# Designing a minibinder for ClpS

The target is the ATP-dependent Clp protease adapter protein ClpS from Sutterella.

Target sequence: MTVDSSCGTAAEKERGEERSPDRWMVVFLNDDYTPFDWVIDVLIRIFERTPVDAMTVTRSVHQQGRGIAGVYPRVKALRLVAKCMSEARRDGYPFTCIAVPAEGGGLSL

Starting binder sequence: MERERYLRYFEREYERYLNELRPLIRRKSPKADDESKELFDFMLELVPKMYERSIRIAKNNPPDEVPSFLRRFRTLVRYFLRAIEEIQ

Computed backbone of the complex, before any changes:
């Protein structure tokens, strides 16, 4: 559900006369190779989550295949994704995260 | 030997878990709500698995890769101690 999971509300967004949503959701995607301690550390350092929140998100990634790292303004969300992905590749992990519009919390990825 | 020194560092961090984190979780978990109990169970499961993984890495990989895993394991234990304080 990487690209097409946003369907269902696209028609309303197309009729909206306003600019792109200001709020963007960063979503972490599970894989079998990235260690959980790395994910927890990234959530705390890059995404500024508390230790409890970081553990909750990490469990969600493991158990449900994905988890919400946070919600940010668009430019910040994209910058945080780029930093996180860069660190993952530096450390040799296939970890993937993406930023998607936050549509009032109606879509889950 | 450099490898043996790293193994002793991992053992020391694991003893911190056994002596500090694990007893603290066991004291708090009976009084916690269900969501917090699940997080405590997650900690109790994860730390030993990461220790075992770290020992395997230290024994089977070039020594220059080992320090980063030690730092991450040490950081994990410290994050969990902080999380327990948040849960109250």
């Amino acid at each position: 559900m990487t690209v097409d999971s946003s369907c269902g509300t696209a028609a309303e967004k197309e009729r909206g006369e306003e600019r792109s949503p200001d709020r963007w959701m960063v979503v972490f995607l599970n894989d079998d190779y990235t260690p959980f301690d790395w994910v927890i550390d990234v959530l705390i350092r890059i995404f500024e989550r508390t230790p409890v929140d970081a553990m909750t998100v990490t469990r969600s990634v493991h158990q449900q295949g994905r988890g919400i790292a946070g919600v940010y303004p668009r430019v910040k969300a994209l910058r945080l994704v780029a930093k996180c992905m860069s660190e993952a590749r530096r450390d040799g992990y296939p970890f993937t995260c993406i930023a998607v519009p936050a549509e009032g919390g109606g879509l889950s990825l | 030997m450099e490898r043996e020194r790293y193994l002793r560092y991992f053992e020391r961090e694991y003893e911190r878990y056994l002596n500090e984190l694990r007893p603290l979780i066991r004291r708090k978990s009976p009084k916690a709500d269900d969501e917090s109990k699940e997080l405590f169970d997650f900690m109790l499961e994860l730390v030993p698995k990461m220790y075992e993984r770290s020992i395997r890495i230290a024994k089977n990989n070039p020594p220059d890769e080992v320090p980063s895993f030690l730092r991450r394991f040490r950081t994990l234990v410290r994050y969990f101690l902080r999380a327990i304080e948040e849960i109250q």

All structures and binding changes here come from a computer model's assessment of predicted interfaces, and none is measured.

## Helix 3 and the target's M55 and D37

Q: A83, on the binder's helix 3, rests against the target's P51, V52 and M55. What does the replacement A83F do?

A: Predicted affinity decreases sharply, and the mutant cannot be placed on the target with confidence. A phenyl ring probably needs more room than this snug site offers.

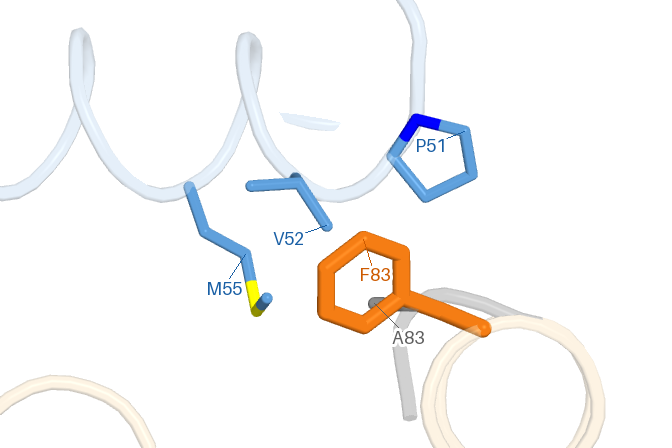
A83F beside the target's P51, V52 and M55, overlaid on the earlier pose, with the old side chain gray, the new one orange and target residues blue. Each close-up shows one of several predicted models, with close polar atoms joined by dashes; the text goes by what most predictions agree on, which may be fewer bonds.

Q: L76, also on helix 3, lies against the target's D37. How does L76F compare with the starting design?

A: Predicted affinity increases, and this mutant becomes the template for further replacements. F76 keeps the D37 contact and reaches the target's I40, which the binder's F80 no longer touches. The larger ring seems to cover this nonpolar surface better.

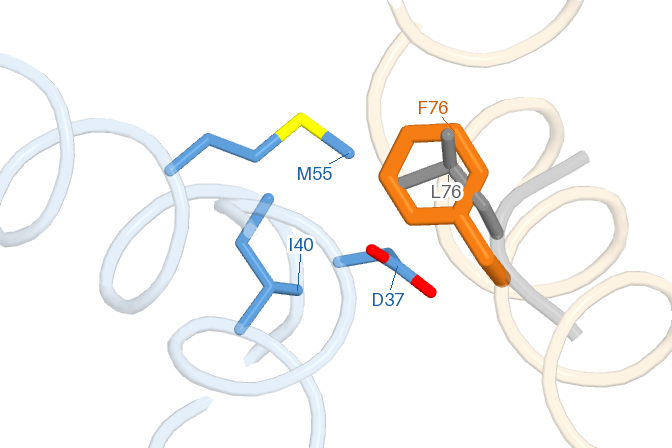
L76F with the target's D37, I40 and M55.

## Around the target's R59, D37 and P51

Q: E38, on the binder's helix 2, forms a salt bridge with the target's R59. What follows from E38M?

A: The mutant shows a decrease in predicted affinity. Methionine lies against R59 but has no charge to offer, and no other residue takes over the salt bridge, which is the likely cost.

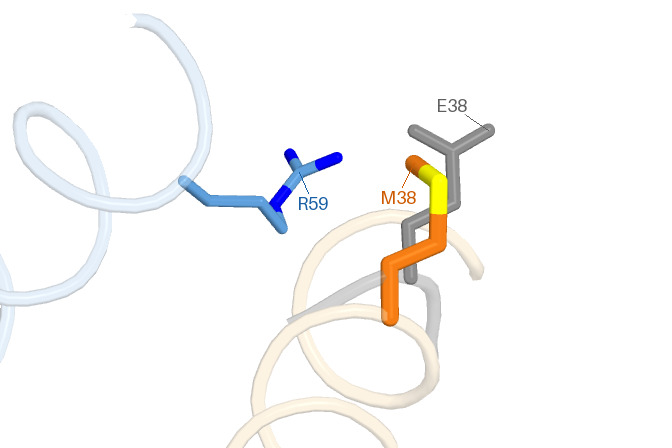
E38M with the target's R59.

Q: R72 on helix 3 makes a salt bridge with the target's D37, touches W38 and hydrogen-bonds to Y93. How does R72N fare?

A: There is a large decrease in predicted affinity. N72 retains only the W38 contact. Short and neutral, asparagine apparently cannot supply the reach and charge that engage Y93 and D37.

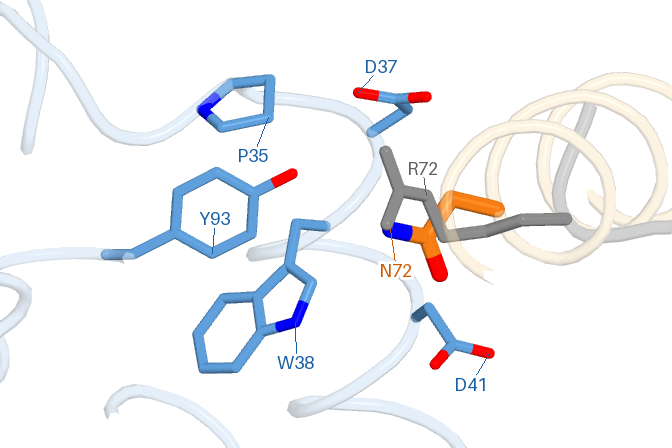
R72N with the target's P35, D37, W38, D41 and Y93.

Q: In the template, F42 on helix 2 sits against the target's T58, R59 and H62. What happens with F42T?

A: Predicted affinity decreases steeply. The binder adopts a different pose, in which T42 has no lasting contact with the target. This suggests that the broad aromatic ring helps hold helix 2 in place.

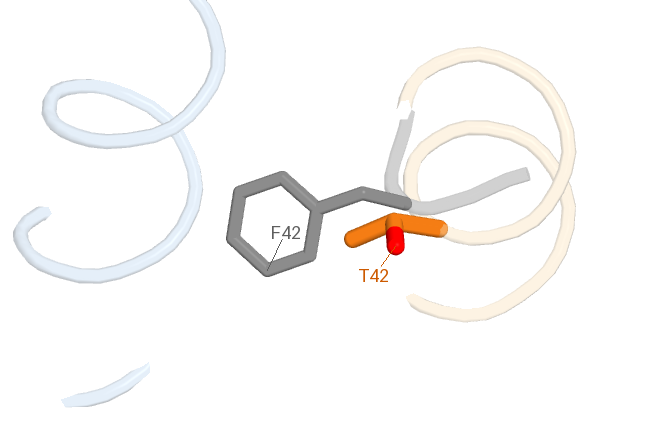
The F42T site, with the earlier binder overlaid on the mutant.

Q: R82 on helix 3 leans on the target's P51. What is the effect of R82Y?

A: A large decrease in predicted affinity results, and no reliable pose emerges. Rings often stack well on proline, so arginine's length or charge may matter, but the contacts cannot settle this.

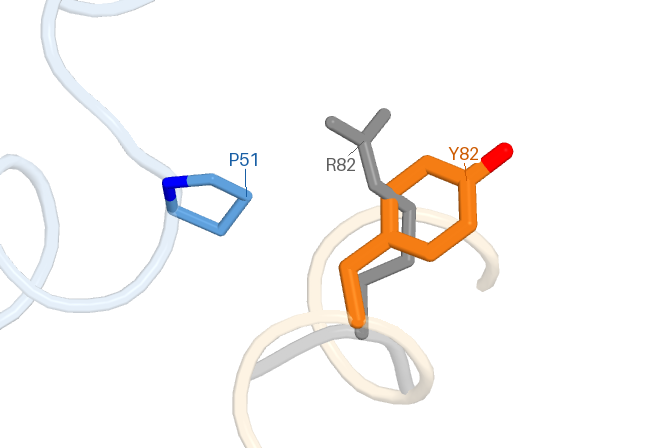
R82Y with the target's P51.

Q: Suppose the binder's F42, against the target's T58, R59 and H62, receives the replacement F42V. What then?

A: Predicted affinity again decreases greatly, this time leaving the pose uncertain. Valine is shaped like threonine but is nonpolar, so hydrophobicity alone seems insufficient. Both lack the ring's size and flat face.

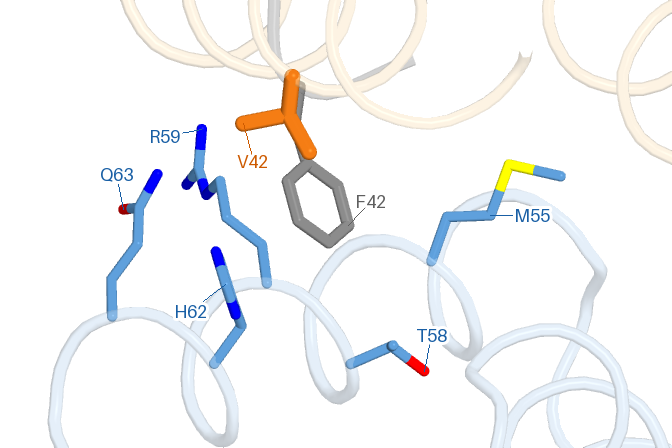
F42V overlaid on the earlier pose, with the target's M55, T58, R59, H62 and Q63.

## Along helix 3, from the target's D41 to V52

Q: T75 on helix 3 only grazes the target's D41. What does T75R change?

A: It increases predicted affinity, and the template now carries T75R/L76F. R75 forms a salt bridge with D41 and lies along the target's R45. The new charge pair probably outweighs repulsion between the arginines. Elsewhere, the binder's V47 meets the target's F36, while A83 leaves the target's V52.

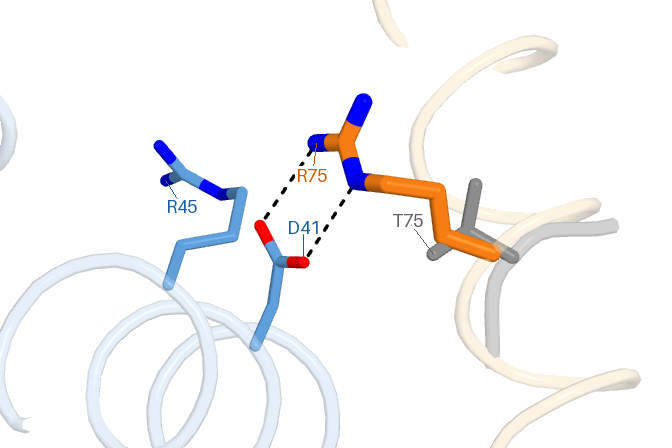
T75R with the target's D41 and R45.

Q: E86, late in helix 3, brushes the target's P51 and V52. How does the E86Q mutant compare with the template?

A: Its predicted affinity decreases substantially. Q86 and the binder's A83 both touch V52, but the binder's V47 and M50 leave the target's F36, and its R53 loses a salt bridge with the target's D37. Removing the charge may shift the whole binder, although the local contacts do not show why.

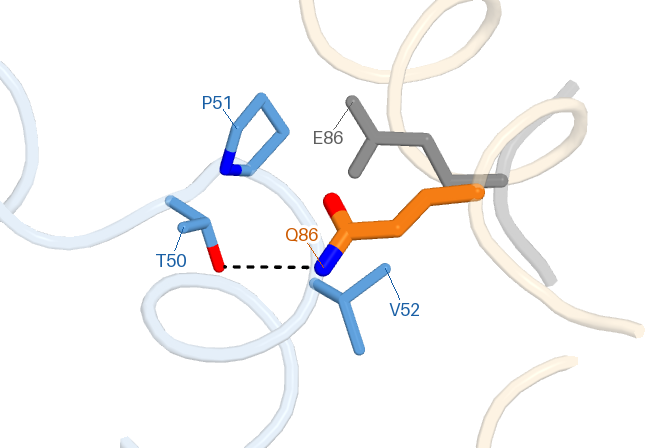
E86Q with the target's T50, P51 and V52.

## Around the target's F36, P51 and H62

Q: M50 on helix 2 covers the target's F36 and D37. What comes of M50E?

A: Predicted affinity undergoes a large decrease. E50 hydrogen-bonds to the F36 backbone but brings negative charge close to D37, and the binder's V47 and F76 both lose F36. Repulsion and lost nonpolar packing are the likely causes.

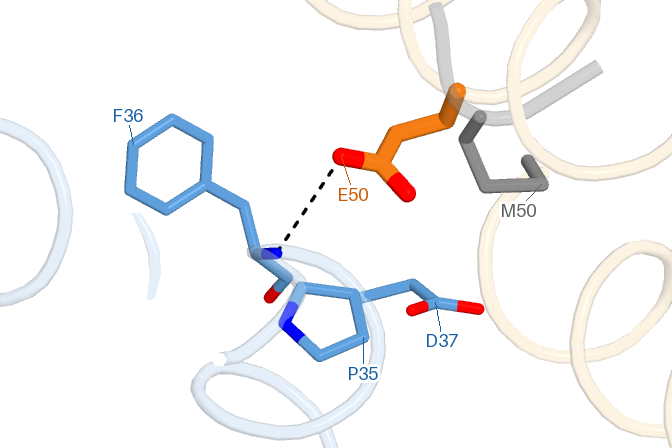
M50E with the target's P35, F36 and D37.

Q: The binder's R82 contacts the target's P51. What does R82K do?

A: Predicted affinity decreases by a wide margin. K82 still touches P51, but other contacts go, including the binder's V47 with the target's F36 and the binder's R53 with the target's D37. Neither tyrosine nor positively charged lysine stands in for arginine, for reasons the local contact leaves unclear.

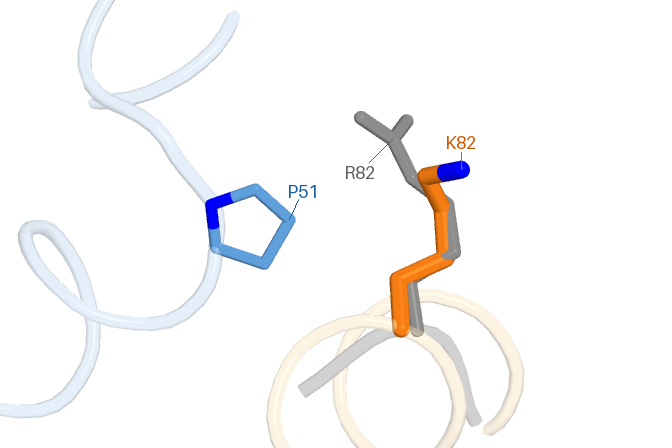
R82K with the target's P51.

Q: V47 on helix 2 touches the target's F36. What is the result of V47I?

A: The replacement greatly decreases predicted affinity. I47 holds no stable target contact. The binder's F42 trades the target's H62 for F36, M50 loses F36, and R72 loses the target's W38. Even one extra carbon may change how helix 2 sits.

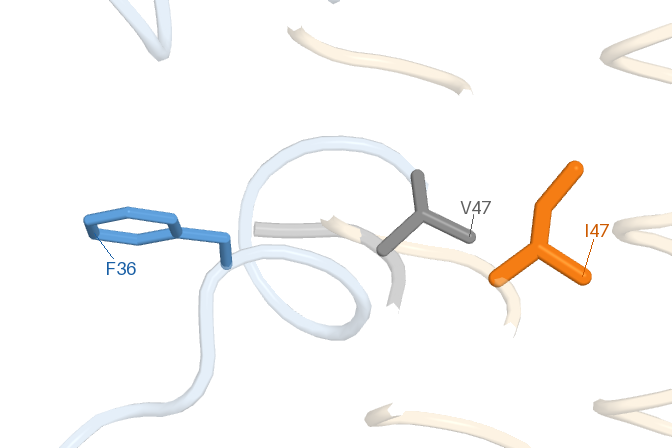
V47I with the target's F36.

Q: The binder's E45, on helix 2, makes glancing contact with the target's H62. How does E45T turn out?

A: Predicted affinity decreases heavily. T45 has no persistent target contact, the binder's F42 moves from H62 toward the target's F36 and M55, and V47 and M50 lose F36. Threonine suits helices less well than glutamate, which may explain the rearrangement better than the faint original contact does.

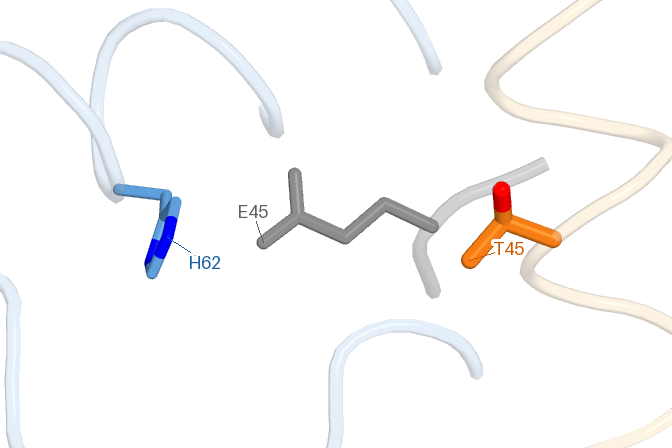
E45T with the target's H62.

## Around the target's M55 and R59

Q: L39 on helix 2 nestles against the target's M55. What happens with L39W?

A: The mutant has a large decrease in predicted affinity and no dependable pose. Tryptophan is plausibly too bulky for a site where several binder side chains already surround M55.

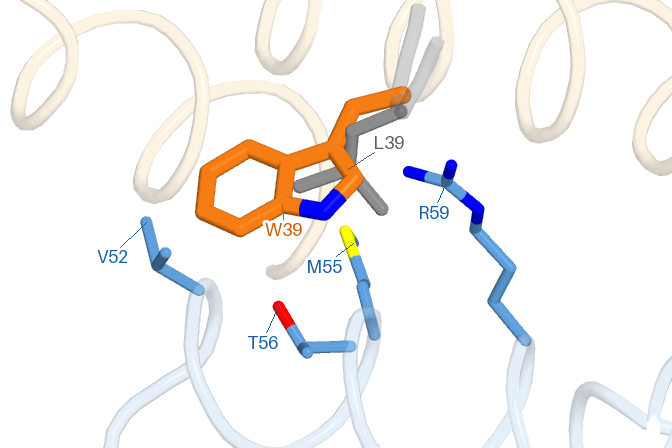
L39W with the target's V52, M55, T56 and R59.

Q: F80 on helix 3 also rests on the target's M55. What does F80Y do?

A: Predicted affinity decreases strongly. Y80 keeps the M55 contact and the binder's A83 regains the target's V52, but V47 and F76 lose the target's F36. The added hydroxyl may be hard to accommodate in these nonpolar surroundings.

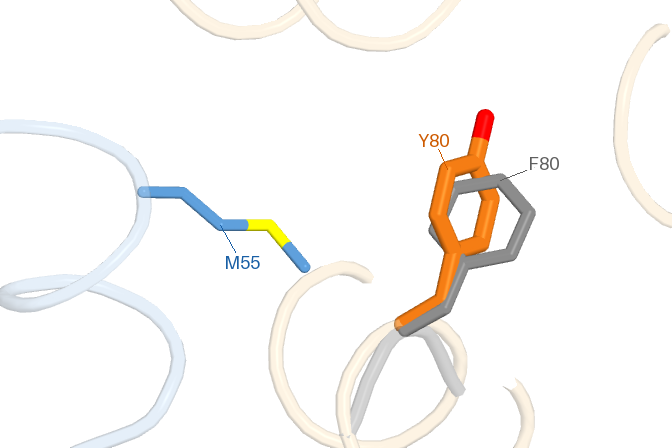
F80Y with the target's M55.

Q: The binder's E38 pairs with the target's R59 in a salt bridge. How does E38K compare?

A: Predicted affinity is essentially unchanged, and the template is retained. K38 hardly touches R59, but the binder's E35 now forms a salt bridge with it. That compensation, not seen with E38M, suggests that R59 benefits from an acidic partner, which need not be at position 38.

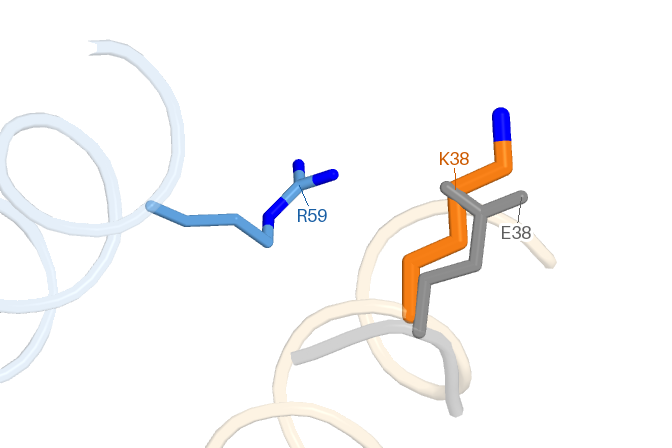
E38K with the target's R59.

## What ClpS wants from a binder

The best design carries T75R/L76F. Its modelled interface is confident, and its predicted affinity shows a large increase over the start.

Final binder sequence: MERERYLRYFEREYERYLNELRPLIRRKSPKADDESKELFDFMLELVPKMYERSIRIAKNNPPDEVPSFLRRFRRFVRYFLRAIEEIQ

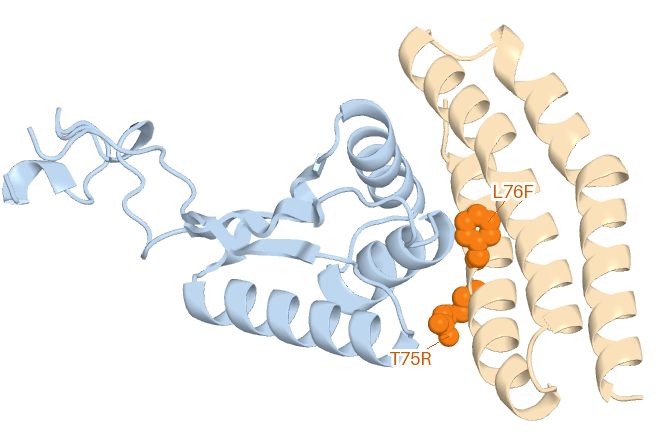
The final complex, with the target pale blue, the binder pale orange and side chains that differ from the start as orange spheres.

The predictions favor close nonpolar packing at two target sites. Around F36 and I40, the binder offers an aromatic F76, with L46, V47 and M50 also covering F36. Around M55, it offers L39, M43, F80 and a small A83. A broad ring at binder position 42 suits the target's T58, R59 and H62.

They also favor complementary charges: binder arginines at 53 and 72 for the target's D37, another at 75 for D41, and an acid within reach of R59. The binder's R82, E45 and E86 are worth keeping, although their contacts do not explain their importance.

Within the binder, the predictions argue against extra bulk at 39, 47 and 83, a hydroxyl at 80, small side chains at 42 and 72, and an acid at 50, beside the target's D37.